The target is profilin-2 from Caenorhabditis elegans: MSGWDDYIKLLFGKSPAIKRAAIIGSDGSVWARSGDANAFRATEVELKRFAALFNDINSVPGTGADLEEIHYIVPRVEEKLIFGKKEQTGFFAAKTNQAIVIAMYEGDNAQSASVRAGVEYIAQYLASSGY

The starting binder is an antibody Fv: VH: QVQLVQSGAEVKKPGSSVKVSCKASGYTFTDHAISWVRQAPGQGLEWIGGIDPENGETNYNAKFQGRVTITVDKSTTTAYMELSSLRSEDTAVYFCARGGKGASKSSFDVWGQGTTVTVSS VL: DIQMTQSPSSLSASVGDRVTITCKASQSILLHFAWYQQKPGKAPKFLIYAGTLLHSGVPDRFSGSGSGTDFTLTISSLQPEDFATYFCQQGFNLRFTFGQGTKLEIK

In silico complex, binder last:
Amino acid sequence: MSGWDDYIKLLFGKSPAIKRAAIIGSDGSVWARSGDANAFRATEVELKRFAALFNDINSVPGTGADLEEIHYIVPRVEEKLIFGKKEQTGFFAAKTNQAIVIAMYEGDNAQSASVRAGVEYIAQYLASSGY
Amino acid sequence: QVQLVQSGAEVKKPGSSVKVSCKASGYTFTDHAISWVRQAPGQGLEWIGGIDPENGETNYNAKFQGRVTITVDKSTTTAYMELSSLRSEDTAVYFCARGGKGASKSSFDVWGQGTTVTVSS
Amino acid sequence: DIQMTQSPSSLSASVGDRVTITCKASQSILLHFAWYQQKPGKAPKFLIYAGTLLHSGVPDRFSGSGSGTDFTLTISSLQPEDFATYFCQQGFNLRFTFGQGTKLEIK
């Protein structure tokens, strides 16, 4: 849906550290994903498994999370936010009622903070649109 | 081509009611909310309320709560706005407007041509 | 209700000028923000949504910036067809208010 690609555009505008991104439904279905040089490569099966992590979010630090065939440690979760880390890369994923906002990033602690802020901003924007 | 076509001008007396129609075409009617916005002569735009055609849920500006009813007929892809207990200050052009999708959902991407409602004694 | 305050209320400018119109929300509205152009006797025309995104078919001399509370519409080189009234609009939680309008007139 073309309107969902706008959210990817807005999300990339939040931090230059964001390298790949997606908006998925809470069921793991793809609403939009970044492409071309920034291709987000998670499979539909992987995204359905990833989305299901939010159903038992407090267990996620114990198992970690997989995106794009990369395994991330999950140092902590918040009610609707999963943070994954692997060396100088990571992801933030924030859930709304209907959607999950995912940003894959590279960078240090300052850059990860800007990525988190961007992901949460876009999630709040989706939620306050009724998504 | 997406269009919203509204019913014709109305002249009403104070205390009566008016019902304006908005016929939508060129898109899936249930995919987009419909809002009503008015503009008094020489004035700005004022949102009256809106409806989600999928489930019929309405949302009204508190100023109009109790006097306005917004409905849809899915079979004719038509929205209606009925304003009761009319006063002279209700004289305005009434627009229907389509809500967008995704990032434009909180915006009005297509507008009807407007319906002039004149309330005079 | 969230109030939207536009500045200026009216503006005189010449063809070729760079014009800036601002709009301030009384609280954060994220990117639930749009700009419209209206000519006398016509319905408003959708220009910009989500603060910065240009609607299809709108000339690229129009641009929007801002997020949260402070939003700006810029016309980089004014054309004769741009003389109109401009409205900002917020839509936070799908409840809507408009700015009072900015009338852009030929100098």
């Amino acid at each position: 849906m073309s309107g969902w690609d706008d959210y990817i555009k807005l999300l990339f505008g939040k931090s230059p550290a964001i390298k790949r991104a997606a908006i998925i439904g809470s069921d793991g279905s793809v609403w939009a994903r970044s492409g071309d040089a920034n291709a987000f490569r998670a499979t539909e099966v992987e995204l359905k498994r990833f989305a299901a992590l939010f159903n038992d979010i407090n267990s996620v630090p114990g198992t970690g999370a997989d995106l794009e065939e990369i395994h991330y440690i999950v140092p902590r979760v918040e009610e609707k936010l999963i943070f994954g880390k692997k060396e100088q890369t990571g992801f933030f994923a924030a859930k709304t009622n209907q959607a999950i906002v995912i940003a894959m990033y590279e960078g240090d602690n300052a850059q990860s903070a800007s990525v988190r802020a961007g992901v949460e901003y876009i999630a709040q924007y989706l939620a306050s649109s009724g998504y | 081509q997406v269009q919203l076509v509204q019913s014709g001008a109305e002249v009403k007396k104070p205390g009566s009611s008016v019902k304006v129609s908005c016929k939508a075409s060129g898109y899936t009617f249930t995919d987009h909310a419909i809002s009503w916005v008015r503009q008094a002569p020489g004035q700005g735009l004022e949102w009256i309320g809106g409806i989600d055609p999928e489930n019929g849920e309405t949302n009204y500006n508190a100023k109009f709560q109790g006097r306005v009813t917004i409905t849809v007929d899915k079979s004719t892809t038509t929205a209606y706005m009925e304003l009761s207990s009319l006063r002279s200050e209700d004289t305005a052009v009434y627009f229907c407007a389509r809500g967008g999708k995704g990032a434009s959902k909180s915006s009005f991407d297509v507008w009807g041509q407007g319906t002039t409602v004149t309330v005079s004694s | 209700d969230i109030q939207m305050t536009q500045s200026p209320s009216s503006l005189s400018a010449s063809v070729g000028d760079r014009v800036t119109i601002t709009c301030k929300a009384s609280q954060s509205i994220l990117l639930h923000f749009a700009w419209y152009q209206q000519k006398p006797g016509k319905a408003p025309k959708f220009l910009i949504y989500a603060g910065t995104l240009l609607h299809s078919g709108v000339p690229d001399r129009f641009s929007g910036s801002g997020s949260g509370t402070d939003f700006t519409l810029t016309i980089s080189s004014l054309q004769p067809e741009d003389f109109a009234t401009y409205f900002c609009q917020q839509g936070f939680n799908l409840r809507f208010t408009f700015g009072q309008g900015t009338k852009l007139e030929i100098k």

H: and L: mark heavy- and light-chain residues, numbered sequentially along each chain, and residues without a prefix belong to the target. The site spans two helices, one near the N terminus (G3, W4, D6, Y7, K9, L10, K14) and one near the C terminus (Y121, I122, Q124, Y125, S128, S129), with Y131 just beyond. CDR-H3 reaches from D6 and Y7 across to Y131, CDR-L1 and CDR-L3 lie along the C-terminal helix, and CDR-L2 sits against D6 and L10.

Every structure and change in binding here is computed, and none is measured. Each mutant is built on and compared with the incumbent, the best design so far.

We begin with L:H32->E in CDR-L1, where the histidine lies against Y125, S128 and S129 and hydrogen-bonds to S128. With this swap in place, the binder is predicted to underperform the incumbent by a wide margin. No reliable pose emerges, so I can only suspect that a carboxylate is costly to bury against these uncharged residues.

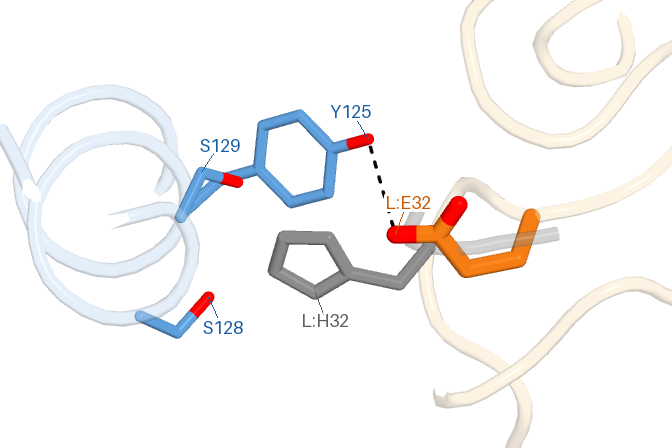
L:H32->E, with the old side chain in gray, the new one in orange, and target residues Y125, S128 and S129 in blue. The close-ups each come from a single predicted structure, whose polar contacts are dashed; some don't hold up in repeat predictions, and the text doesn't count them.

Next, H:G102->L and H:A103->W in CDR-H3 come with L:T52->Y in CDR-L2. The glycine backbone hydrogen-bonds to Y7 and Y131, the alanine touches D6 and Y7 with backbone bonds to Y7 and Y125, and the threonine grazes L10. When these swaps are introduced, predicted binding is greatly weakened. The leucine reaches G3, W4 and Y7 and the tryptophan adds packing against L10 and Y125, while L:Y52 finds no lasting partner. The loop's backbone bonds to Y131 and Y125 go, as does CDR-L1 packing on L10 and Y121. The added bulk may displace the light chain, though no single swap can be blamed.

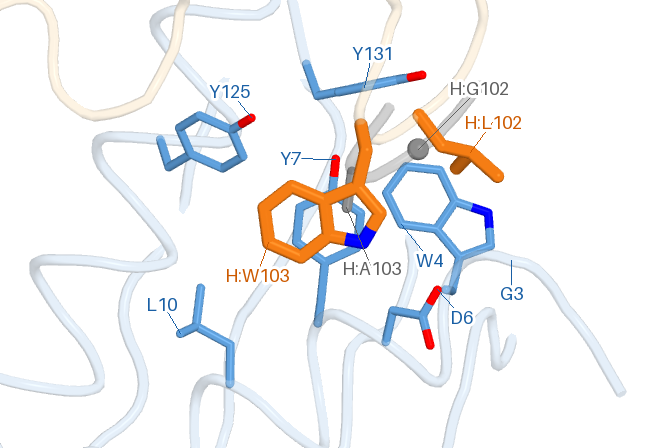
H:A103->W and H:G102->L among G3, W4, D6, Y7, L10, Y125 and Y131.

Another mutant combines H:A103->W, at that alanine beside D6 and Y7, with H:K105->L and L:Y49->F. The CDR-H3 lysine bonds to the S129 backbone and rests on Y131, and the framework tyrosine touches and hydrogen-bonds to D6. What the trio does, basically, is sharply reduce predicted binding. The pose is too uncertain to separate the cost of added bulk from that of lost polar groups.

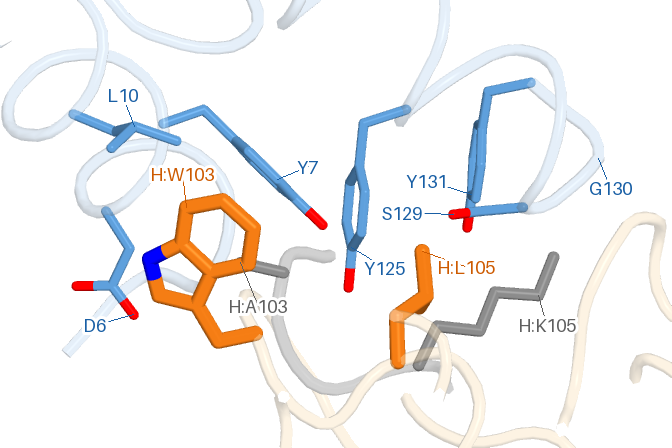
H:A103->W and H:K105->L with D6, Y7, L10, Y125, S129 and Y131.

L:L30->Y replaces a CDR-L1 leucine lying across Y121, Q124 and Y125. Applied to this binder, the swap is predicted to be detrimental to binding. The tyrosine keeps that packing and bonds to Q124 and, through its backbone, Y121, but L:N93 loses its backbone bond to S128. Perhaps the larger ring shifts how the light chain sits along the helix.

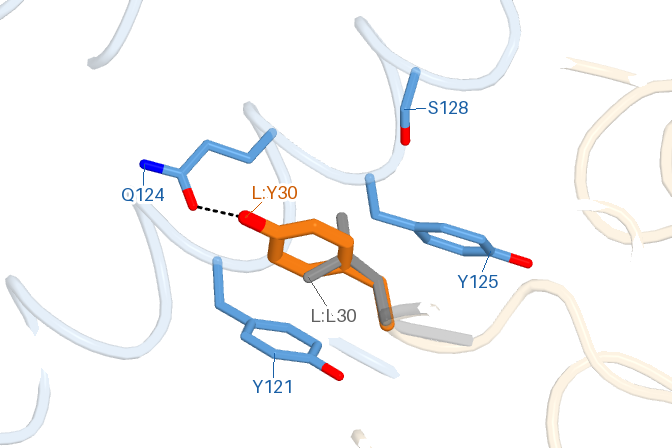
L:L30->Y beside Y121, Q124, Y125 and S128.

H:S104->A changes a CDR-H3 serine with no persistent target contact. Honestly, this mutant looks like a wash in the prediction. The alanine is equally unengaged, although L:L53 picks up K9, so the hydroxyl seems dispensable.

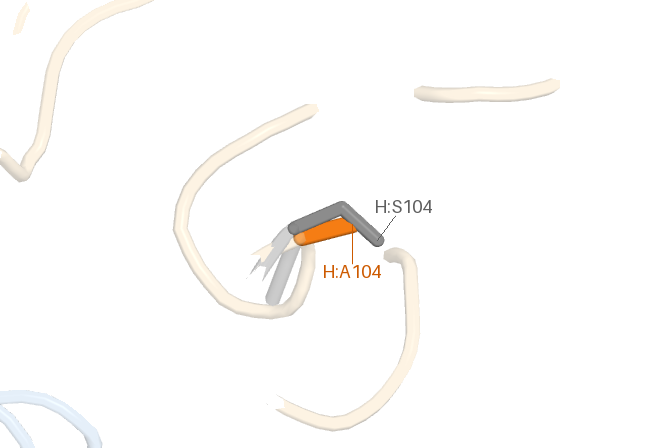
H:S104->A, with no target residue near enough to draw.

L:H32->W puts a larger ring where histidine meets Y125, S128 and S129. With tryptophan in place, the modelled binder appears to underperform the incumbent. The local contacts survive, including the S128 hydrogen bond, and the light chain gains packing on K9, L10 and Y121. However, H:G102 and H:K105 let go of Y131, and L:F92 leaves S128. I suspect the indole tilts the Fv away from that end of the site.

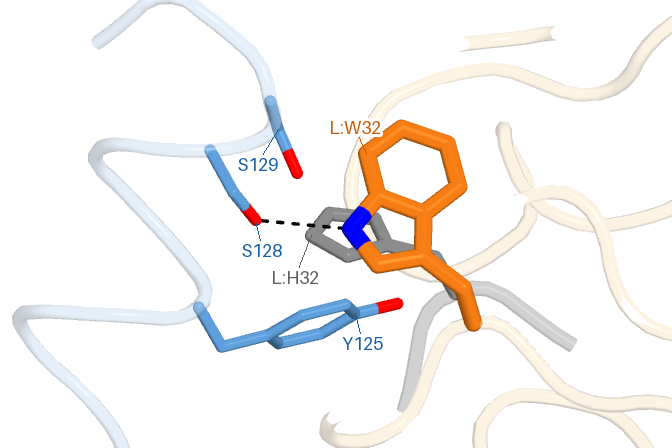
L:H32->W beside Y125, S128 and S129.

Now take H:A103->Y, L:L30->F and L:H32->M together. The alanine sits against D6 and Y7, while the leucine and histidine cover the helix from Y121 to S129. When these swaps enter the incumbent, computed binding is much weaker. There is no trustworthy pose to read, so crowding by the new rings is only a guess.

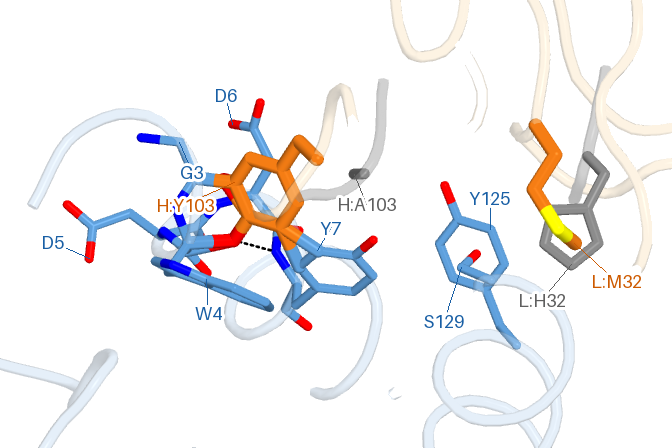
H:A103->Y and L:H32->M with G3, W4, D6, Y7, Y125 and S129.

L:Y49->S shortens the framework tyrosine that touches and bonds to D6. What this does, basically, is leave predicted binding as it was. The serine does not engage the target, H:A103 trades its backbone bond with Y7 for one with G3, and CDR-L2 gains packing on K9 and L10. H:G102 loses Y131, and L:H32 its packing on S128. The gains and losses may simply cancel.

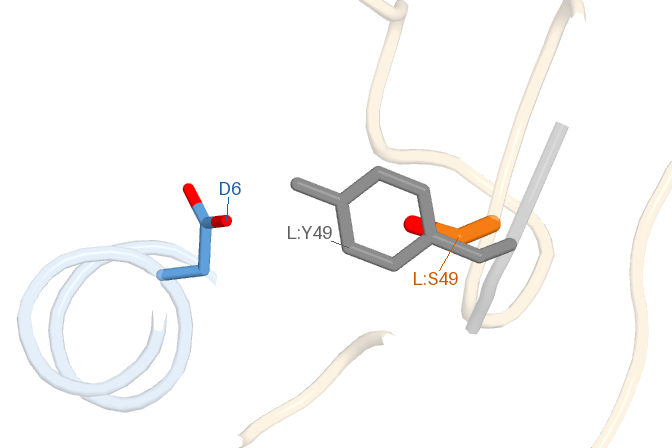
L:Y49->S near D6.

In CDR-L3, L:N93->Y changes a residue that bonds to S128 backbone to backbone. The swap is predicted to be neutral for binding. The bond persists, as one might expect of a main-chain interaction, and the ring now leans on S128. H:A103 also reaches G3 and L:L53 reaches K9, apparently to little effect.

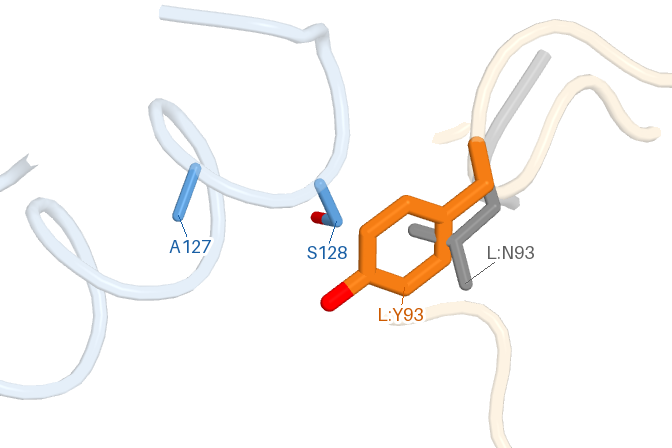
L:N93->Y beside A127 and S128.

L:Y49->R puts a positive charge where the tyrosine bonds to D6. Honestly, the predicted result looks like a wash. The arginine forms a salt bridge with D6 but sits near the like charge of K9, which may offset it. The light chain gains contacts with K9, L10 and Y121, while CDR-H3 loses backbone bonds to Y7 and Y131.

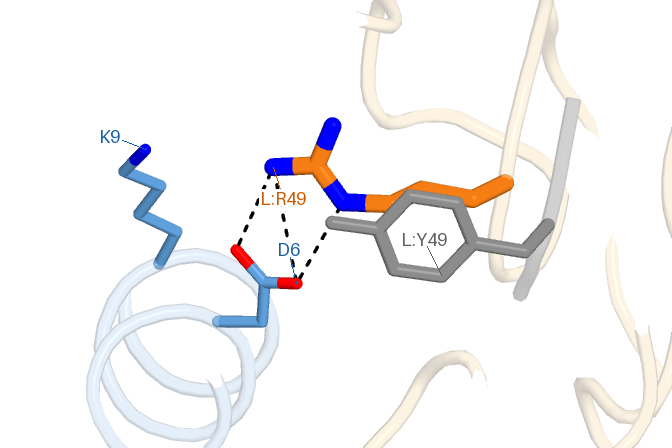
L:Y49->R with D6 and K9.

H:A103->R lengthens the alanine that touches D6 and Y7 and bonds through its backbone to Y7 and Y125. With arginine in place, the binder is predicted to match the incumbent. The new residue lies on Y7 and bonds to Y125, but H:G102 loses its backbone bonds and L:L30 slips off Y121. A flexible side chain seems to fit, at the price of neighbouring contacts.

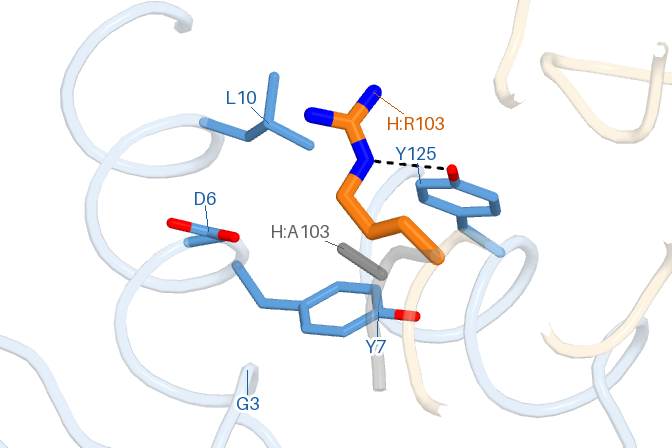
H:A103->R among G3, D6, Y7, L10 and Y125.

H:K105->F, L:L31->V and L:A50->Y arrive together. The lysine contacts S129 and Y131, the CDR-L1 leucine nestles among L10, Y121 and Y125, and the CDR-L2 alanine brushes L10 and Y125. When all three are introduced, predicted binding is severely weakened, and the Fv has no dependable placement. Disturbed packing between the helices is plausible, but the swaps cannot be disentangled.

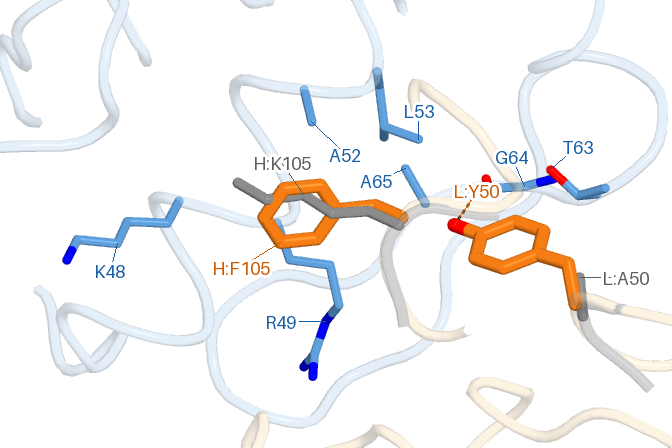
H:K105->F and L:A50->Y, with the old binder laid onto the new pose, near K48, R49, A52, L53 and T63.

L:L30->H revisits the leucine on Y121, Q124 and Y125. What histidine does, basically, is leave computed binding unchanged, so the starting design remains the incumbent. It keeps the packing and bonds to the Y121 backbone. L:N93 loses its S128 bond, as it did with tyrosine here, so that loss alone cannot explain the tyrosine's penalty. The smaller ring, or contacts gained elsewhere with G3, K9 and Y125, may make the difference.

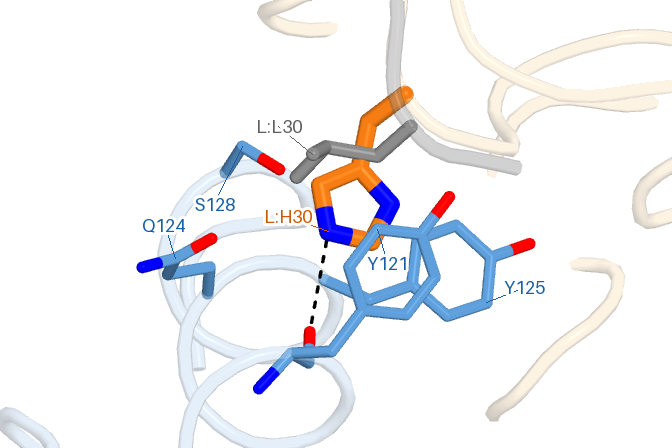
L:L30->H beside Y121, Q124, Y125 and S128.

H:K101->N changes a CDR-H3 lysine that only skims G3 and Y131. Applied to this binder, it is predicted to be slightly beneficial, and the mutant becomes the incumbent. The asparagine skims the same residues, so the contacts do not explain the gain.

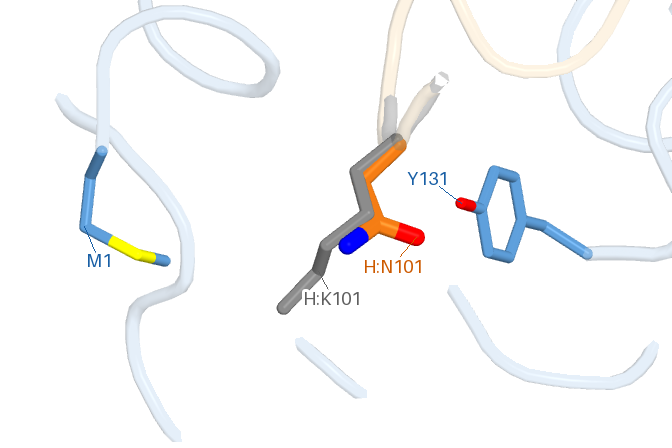
H:K101->N with M1 and Y131.

On that background, L:H32->S removes the ring that meets Y125, S128 and S129 and bonds to S128. Honestly, this mutant looks like an improvement in predicted binding, and it is carried forward. The serine makes only glancing contact with Y125 and S128, while H:K105 now settles against S129. Given the glutamate and tryptophan results, a small neutral residue may be easier to accommodate here than charge or bulk.

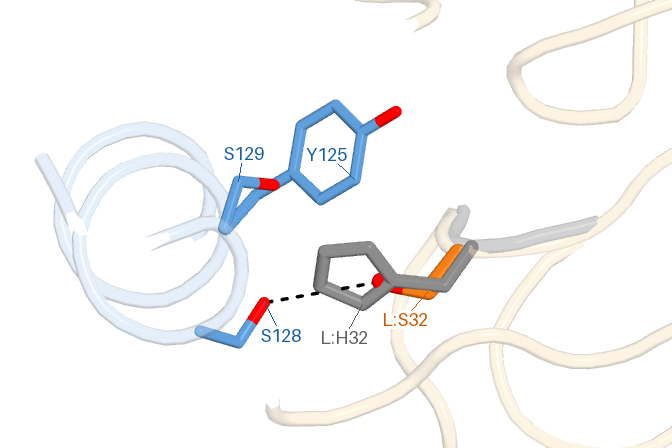
L:H32->S beside Y125, S128 and S129.

H:G102->I adds a branched side chain where the glycine backbone bonds to Y7 and Y131. With isoleucine in place, the modelled binder appears to match the incumbent, and the swap is not kept. It covers G3, W4 and Y7 and retains the Y131 bond, while L:A50 gains L10 and L:S67 gains K14 and Y121. Meanwhile H:K105 leaves Y131 and CDR-L3 leaves S128, so one end of the site seems to gain at the other's expense.

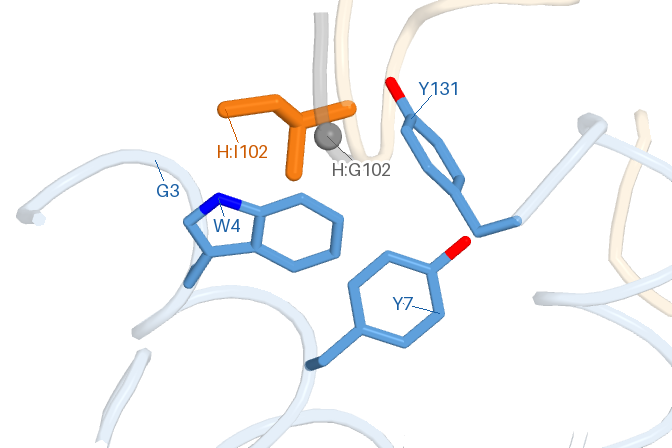
H:G102->I among G3, W4, Y7 and Y131.

H:G102->I is then combined with H:K105->E and the reversion L:S32->H. In the incumbent, the glycine bonds to Y7 and Y131, the lysine contacts S129 and Y131, and the serine grazes Y125 and S128. When these swaps are introduced, predicted binding is improved, giving a new incumbent. The isoleucine covers G3, W4 and Y7, the glutamate hydrogen-bonds to Y131, and the histidine again lies on Y125 and S129 and bonds to S128. L:A50 and L:S67 gain packing, while CDR-L3 releases S128 and L:L31 loses its bond to Y125. Since isoleucine alone is neutral and histidine earlier trails serine, the glutamate or cooperation among the swaps may be responsible, but no mutant isolates the cause.

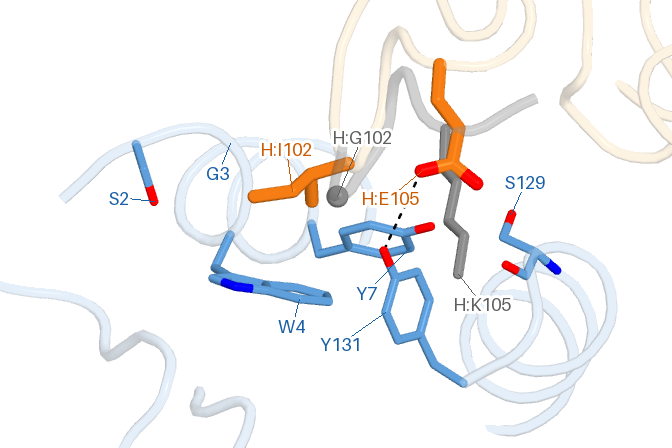
H:G102->I and H:K105->E with G3, W4, Y7, S129 and Y131.

H:E57->K reverses a CDR-H2 charge that has no lasting contact with the target. What this does, basically, is leave predicted binding where it was, and the incumbent stands. The lysine finds no partner either, presumably because it lies outside the interface.

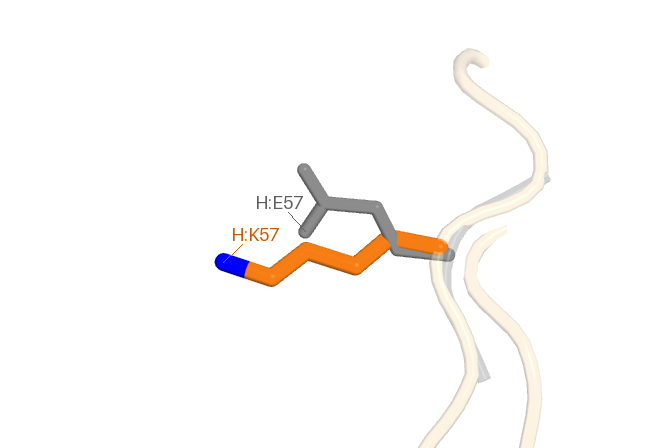
H:E57->K, with no target residue near enough to draw.

The best design overall carries H:K101->N, H:G102->I and H:K105->E, with L:H32 restored. Its interface is modelled with confidence, and it is predicted to bind far better than the start.

Its sequence is: VH: QVQLVQSGAEVKKPGSSVKVSCKASGYTFTDHAISWVRQAPGQGLEWIGGIDPENGETNYNAKFQGRVTITVDKSTTTAYMELSSLRSEDTAVYFCARGGNIASESSFDVWGQGTTVTVSS VL: DIQMTQSPSSLSASVGDRVTITCKASQSILLHFAWYQQKPGKAPKFLIYAGTLLHSGVPDRFSGSGSGTDFTLTISSLQPEDFATYFCQQGFNLRFTFGQGTKLEIK

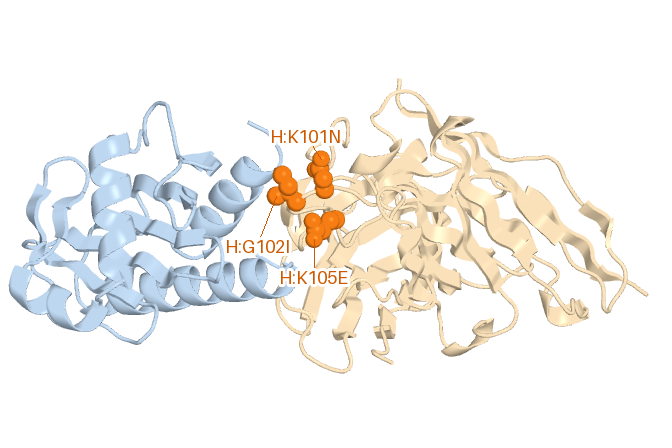
The whole final complex, with the target in pale blue, the binder in pale orange, and side chains that differ from the start as orange spheres.

What the predictions favor is nonpolar packing across both helices, edged with hydrogen bonds. In CDR-H3, that means isoleucine at H:102 over G3, W4 and Y7, in combination with glutamate at H:105 bonding to Y131. Alanine suffices at H:103, where it touches D6 and Y7 and offers its backbone to Y125, and asparagine is slightly preferred to lysine at H:101.

In the light chain, leucines at L:30 and L:31 cover Y121, Q124, Y125 and L10, supported by L:A50, L:L53 and the framework at L:S67 and L:G68. Histidine is tolerated at L:30. L:32 suits a neutral polar residue of modest size, serine or histidine depending on the CDR-H3 context. L:Y49 bonds to D6, but serine or arginine serves about as well.

The predictions argue against glutamate or tryptophan at L:32 and tyrosine at L:30. They also disfavor every tested combination with a large aromatic at H:103 or L:50, though those residues are never tried alone. A new local contact often comes with a lost one elsewhere, so judge each swap by how the whole Fv sits across the two helices.